User: How can a small helical binder cover exposed hydrophobic side chains while also satisfying the polar backbone beside them? My target is a TF-B3 domain-containing protein from Corchorus.

Target sequence: MKLFEKVLTQTDIEKRLAVPTASLPQLGFGNGHANHYVDLVVKDSTERVWSFRCSTRLTGNHPKPYLSSGWLEFVQTKGLAINDVLHLYKEEDEASGAQFRIKVQRNISLFGQPIWADL

Starting minibinder: NEEELEELIQRRVDELMKLSIPQLLNLIKKIFDRFLKMPKKTRRKFFRELKRRFIRTKFNEREYKEEAEEVLELLEELEEAQ

Predicted starting complex, target first:
């Protein structure tokens, strides 16, 4: 099940990944007002396991969730850039040991045809 | 026109060289048959340049030596295919 898809921005690449607020319940938020963060165990397409911390901060009366811990290492390891596309899914394989799957892709136009490279 | 094609080839090679060796190998394998369907003259020019750039920049990296050899083999096959 896909949780969200996002085109990466400069802030996402340089600082932290802004996470859509609609995905918070599926990430494990909402069992108490004391939860300011959740730690995510995420597997990529090469089967490497990543740990991210998803934190939220309030601006006014709205949460602004983001990935912080682990995120910039992922960006650097994968060579992510502005306009790459990130997909987050719930893990469907119970034997995986991860809660989620992450996929990142880059659009490369080859002679008028879009080609999606897996990163 | 020839200048426009050469400039396009260089830009696309530049984009592909931004991928890591494993990312490039995976892409070439994924779309190999699509590459074979390119017009022969354009395909030969493109893969000759991609091979040249790959050798100069990535082939001798310390990591992924087996993958780099496989990339080179695939690029040579795509350059020389009928």
């Amino acid at each position: 099940m896909k949780l969200f898809e996002k085109v990466l921005t400069q802030t996402d690449i340089e600082k932290r990944l802004a996470v859509p607020t609609a995905s918070l319940p599926q990430l494990g938020f909402g069992n108490g007002h004391a939860n300011h963060y959740v730690d995510l165990v995420v597997k990529d397409s090469t089967e490497r396991v990543w740990s991210f911390r998803c934190s939220t901060r309030l601006t006014g009366n709205h949460p602004k969730p983001y990935l912080s811990s682990g995120w910039l290492e992922f960006v650097q390891t994968k060579g992510l850039a502005i306009n790459d596309v990130l997909h987050l899914y719930k893990e469907e394989d119970e034997a995986s040991g991860a809660q989620f799957r992450i996929k990142v892709q880059r659009n490369i136009s080859l002679f008028g045809q879009p080609i999606w490279a897996d990163l | 026109n020839e200048e426009e094609l050469e400039e396009l080839i260089q830009r696309r090679v530049d984009e592909l060289m931004k991928l890591s060796i494993p990312q490039l190998l995976n892409l070439i394998k994924k779309i190999f048959d699509r590459f074979l369907k390119m017009p022969k003259k354009t395909r030969r020019k493109f893969f000759r340049e991609l091979k040249r750039r790959f050798i100069r920049t990535k082939f001798n990296e310390r990591e992924y030596k087996e993958e780099a050899e496989e990339v080179l083999e695939l690029l040579e096959e795509l350059e020389e295919a009928q």

Expert: The starting design lays mostly nonpolar side chains against the target's I108, L110, F111, I115 and A117. Binder R12, Q23 and K30 hydrogen-bond to the backbone of target S109, K78 and W116, respectively. All structures and binding effects here are computed, with nothing measured in a laboratory.

User: What do L19I and R34W do to the binder?

Expert: The design scores far below the start. Loop residue L19 originally rests on target A117, and R34 in helix 2 hydrogen-bonds to target Q113. Afterwards the complex cannot be modelled with confidence. Branching near the backbone at 19 or a bulky ring at 34 could be responsible.

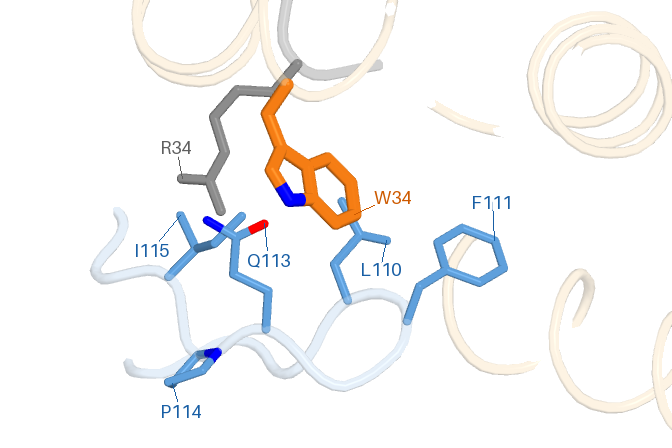
R34W is shown near target Q113, P114 and I115, with the old side chain gray, the new one orange and target residues blue. These views use one predicted model apiece and draw its polar contacts as dashes; only those that persist from model to model count as bonds in the text.

User: What about E15R and K18R in helix 1?

Expert: This pair also ranks far lower than the start. The old residues only graze the target around R106 to S109, and the arginines remain peripheral. Extra positive charge near target R106 may be unfavorable, but these faint contacts don't explain so large a drop.

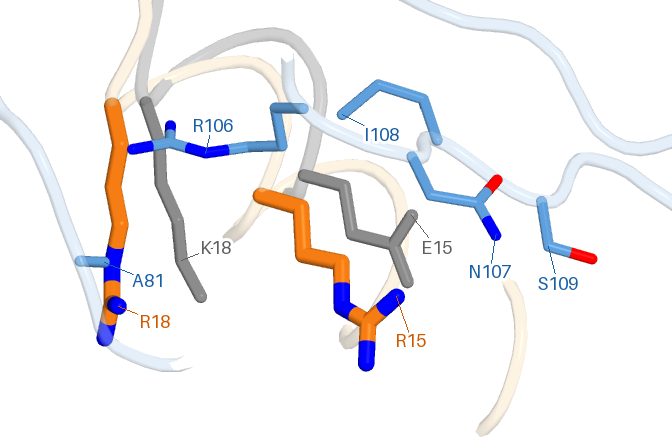
E15R and K18R are shown with target A81, R106, N107, I108 and S109.

User: And K18F with L27F?

Expert: It comes out behind the start in the prediction. F18, like the lysine, only brushes target R106. In helix 2, F27 extends the leucine's contact with target A117 to I108, L110 and I115, while binder I9 loses target F111. Broader packing at one position doesn't guarantee a better design.

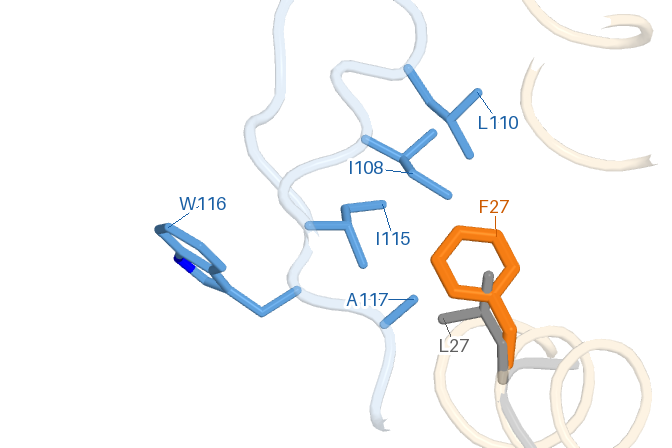
L27F is shown among target I108, L110, I115, W116 and A117.

User: How does L8E in helix 1 fare?

Expert: It scores above the start and becomes the current lead. Both side chains lie against target F111, so the contacts don't explain the gain. Perhaps glutamate's methylenes cover the ring while its charged tip suits the surrounding water.

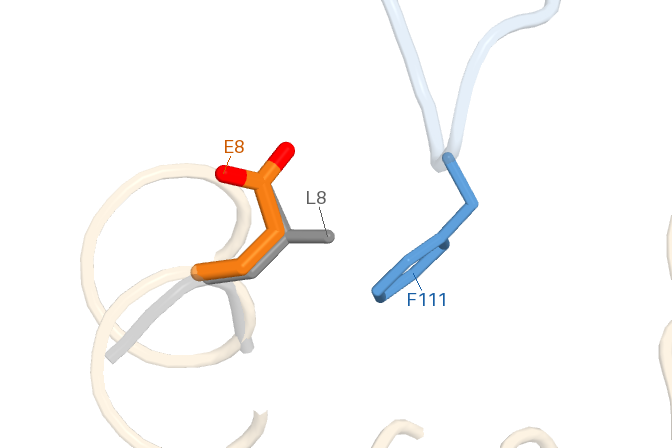
L8E is shown beside target F111.

User: Suppose that design takes E8S and T42I.

Expert: The result is inferior to the current lead by the score. Serine loses the glutamate's contact with target F111, while position 42 in helix 3 touches that ring either way. Serine may be too short, though T42I could share the cost.

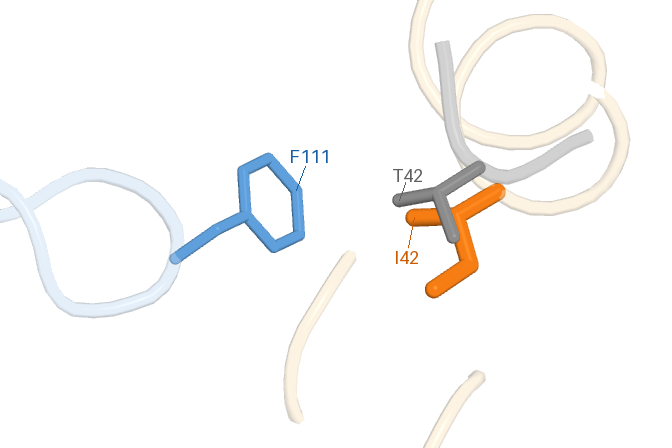
T42I is shown beside target F111.

User: What follows from Q23D and R34M, both in helix 2?

Expert: This is expected to be a weaker binder than the current lead. The shorter D23 stays against target L119 but loses glutamine's hydrogen bond to the K78 backbone. M34 settles on target Q113 and I115, which the lead's arginine only skims. That packing may not repay the lost bond.

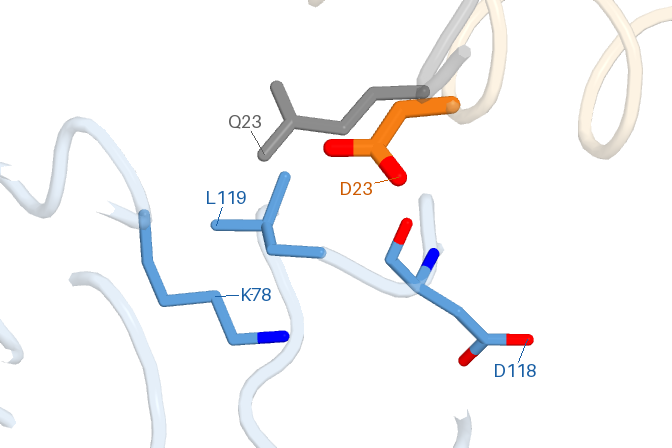
Q23D is shown with target K78, D118 and L119.

User: How about S20Q with L27F?

Expert: This design ranks higher and takes over as the current lead. Loop residue S20 has no lasting target contact, whereas the longer glutamine hydrogen-bonds to the backbone of target T77. F27 adds target I108 and L110 to the leucine's I115 and A117. Since L27F also appears in an unsuccessful pair, Q20 is a plausible contributor, but neither change is isolated.

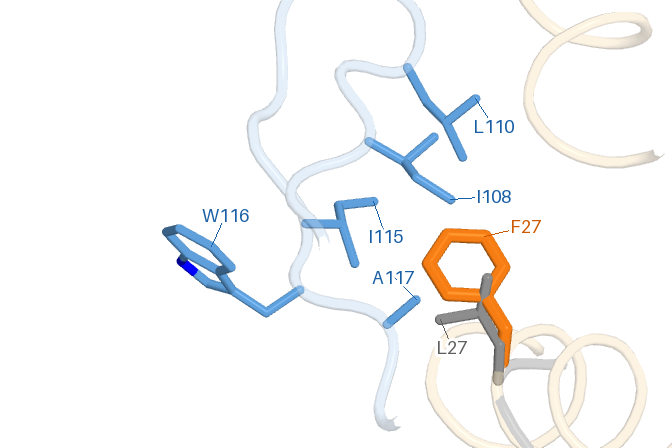
L27F is shown against target I108, L110, I115, W116 and A117.

User: What does F35L in helix 2 do?

Expert: It scores about level with the current lead, which stays. Phenylalanine presses against target L110 and leucine scarcely reaches it, suggesting that the ring is dispensable here.

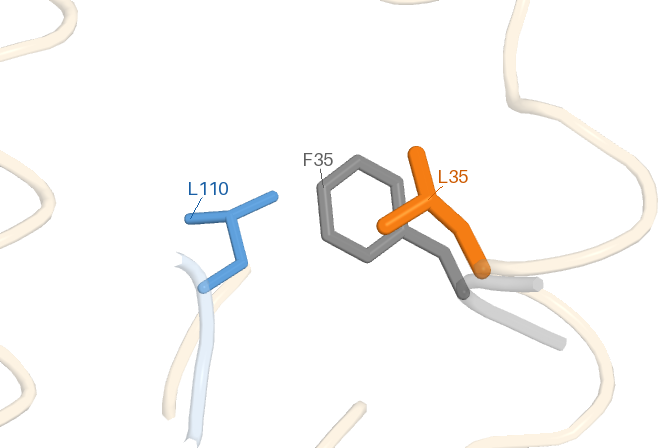
F35L is shown next to target L110.

User: And N60R with L72I?

Expert: The ranking is essentially unchanged, so neither is kept. Position 60 lies in a loop and 72 in helix 4, and neither has a steady target contact before or after.

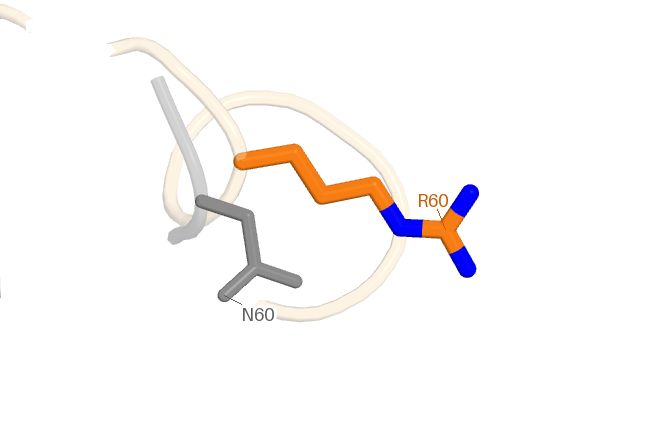
N60R is shown, with no target residue close enough to draw.

User: What happens with R12L and F27V?

Expert: The design roughly ties with the current lead and isn't adopted. In helix 1, L12 keeps target L110 and adds F111, while binder R11 takes over the hydrogen bond to the S109 backbone. V27 retains only target A117, and binder L16 and F46 lose I108 and F111, respectively. Gains and losses may cancel.

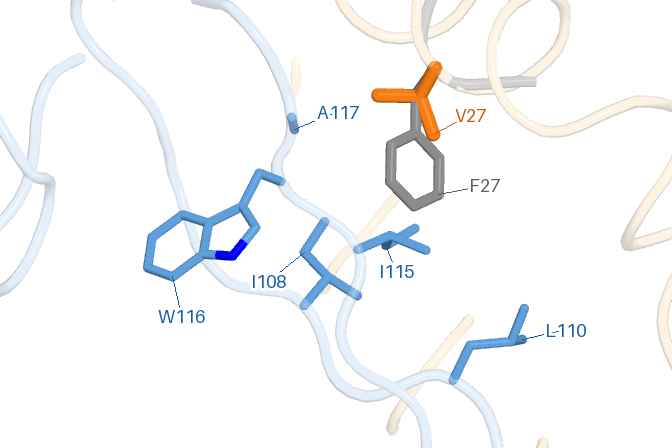
F27V is shown with target I108, L110, I115, W116 and A117.

User: What if R12L comes with F32Y?

Expert: That pair comes out ahead in the prediction and becomes the current lead. Again L12 covers target L110 and F111, with R11 replacing R12 at the S109 backbone, although binder F27 loses L110 and F46 loses F111. Position 32 in helix 2 has no steady target contact with either ring. Nonpolar cover with the hydrogen bond preserved is a plausible explanation, but an indirect effect of Y32 remains possible.

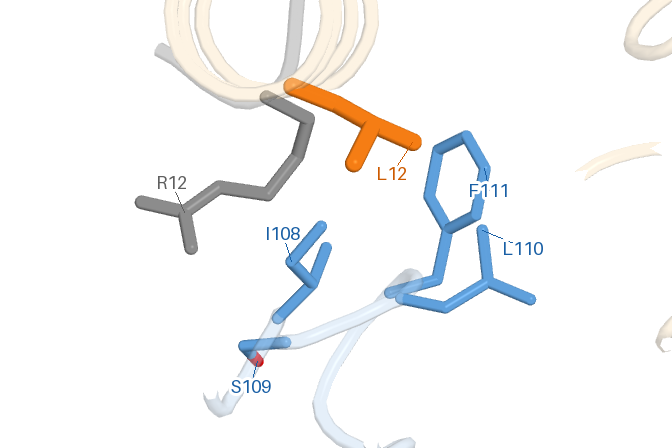
R12L is shown with target I108, S109, L110 and F111.

User: How do E8P and L16F in helix 1 compare?

Expert: They score below the current lead. P8 loses target F111, and F16 only brushes I108 and L110, whereas leucine sits against I108. Binder I9's contact with F111 and R11's hydrogen bond also disappear. Proline may distort the helix, or the larger ring may displace it.

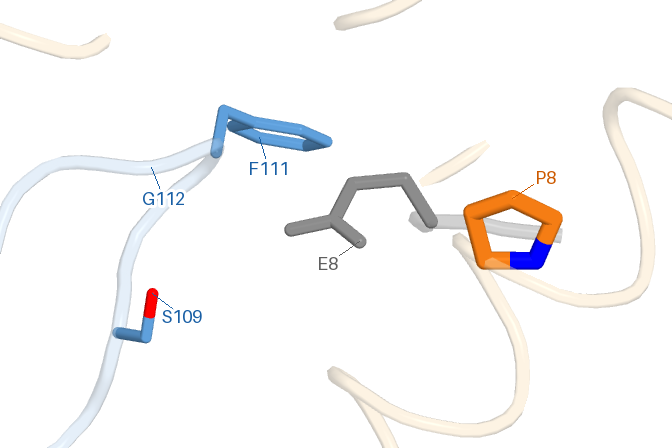
E8P is shown near target S109, F111 and G112.

User: And I9E with F35Y?

Expert: A weaker binder than the current lead is expected. Y35 keeps target L110, hydrogen-bonds to its backbone and adds F111 and I115, while binder I31 and F46 gain packing. However, position 9 loses F111, as does E8, R11 loses its hydrogen bond, and R34 leaves I115. Putting charge at 9 may loosen helix 1 enough to outweigh the gains.

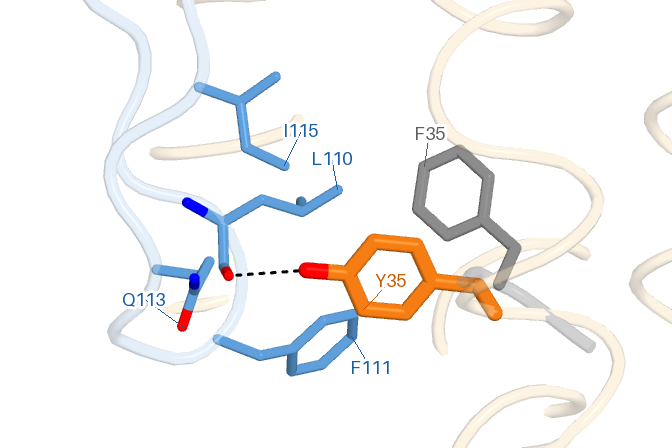
F35Y is shown with target L110, F111, Q113 and I115.

User: What about F27L together with F35L?

Expert: This design is superior by the score and becomes the current lead. The restored L27 keeps target I115 and A117 but gives up I108, while L35 holds L110 as phenylalanine does. Binder F46 regains F111, though L16 and L19 lose I108 and R34 loses I115. Smaller side chains may seat helix 2 better. F35L alone is neutral in an earlier design, so the gain could depend on F27L, the pairing or the intervening changes.

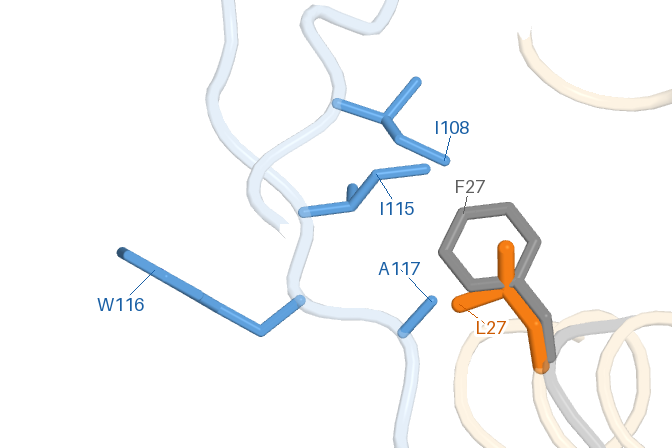
F27L is shown with target I108, I115, W116 and A117.

User: How do the loop changes L19V and Q20L fare?

Expert: They rank far lower than the current lead. There, L19 lies on target A117 and Q20 bonds to the T77 backbone, but the changed design has no reliable predicted placement. Leucine's side chain cannot make that bond, and valine branches near the backbone, like the earlier isoleucine at 19. Either could matter.

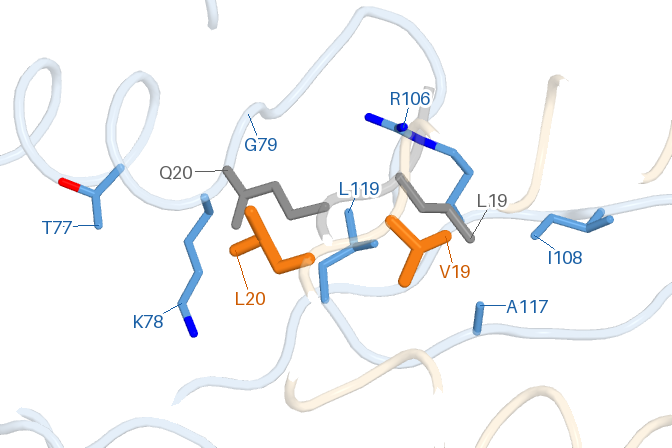
Q20L and L19V are shown near target T77, K78, G79, R106, I108, A117 and L119.

User: And I9V?

Expert: It scores about the same, so I9 stays. Both residues contact target F111, suggesting that a slightly smaller nonpolar side chain suffices.

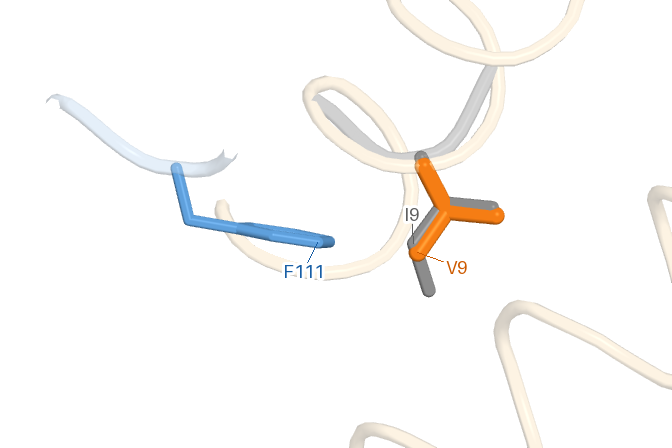
I9V is shown beside target F111.

User: Which design is best overall, and what does this target want?

Expert: The best carries L8E, R12L, S20Q, F32Y and F35L. It ranks far higher than the start, with a confidently predicted interface.

Final sequence: NEEELEEEIQRLVDELMKLQIPQLLNLIKKIYDRLLKMPKKTRRKFFRELKRRFIRTKFNEREYKEEAEEVLELLEELEEAQ

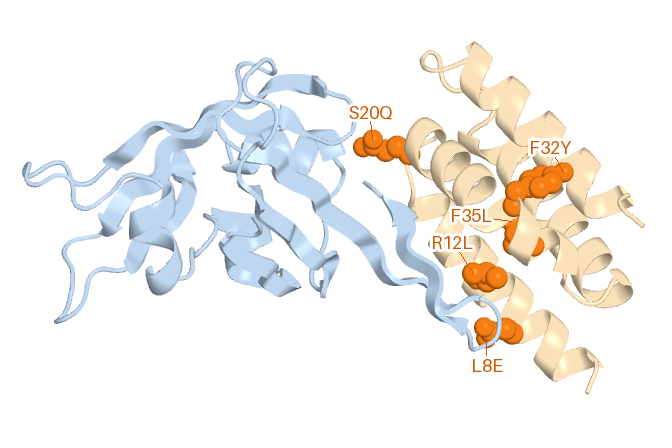
The final complex is shown with the target pale blue, the binder pale orange and side chains differing from the start as orange spheres.

The predictions favor mostly nonpolar cover for target L110 and F111, supplied by binder I9, L12, L35, M38, T42 and F46, with glutamate preferred to leucine at 8. Binder L19, L27 and I31 cover target I115 and A117. Medium-sized aliphatic side chains appear sufficient at 27 and 35.

Around this core, the favored design uses long polar side chains. Binder R11, Q20, Q23 and K30 hydrogen-bond to the backbone of target S109, T77, K78 and W116, respectively, and K30 forms a salt bridge with target D118.

Changes to avoid, with the caveat that each appears only in a pair, include serine or proline at 8, glutamate at 9, arginines at 15 and 18, isoleucine or valine at 19, leucine at 20, aspartate at 23, and bulky rings at 16, 18 or 34. Overall, the predictions favor packing that leaves the backbone hydrogen bonds intact.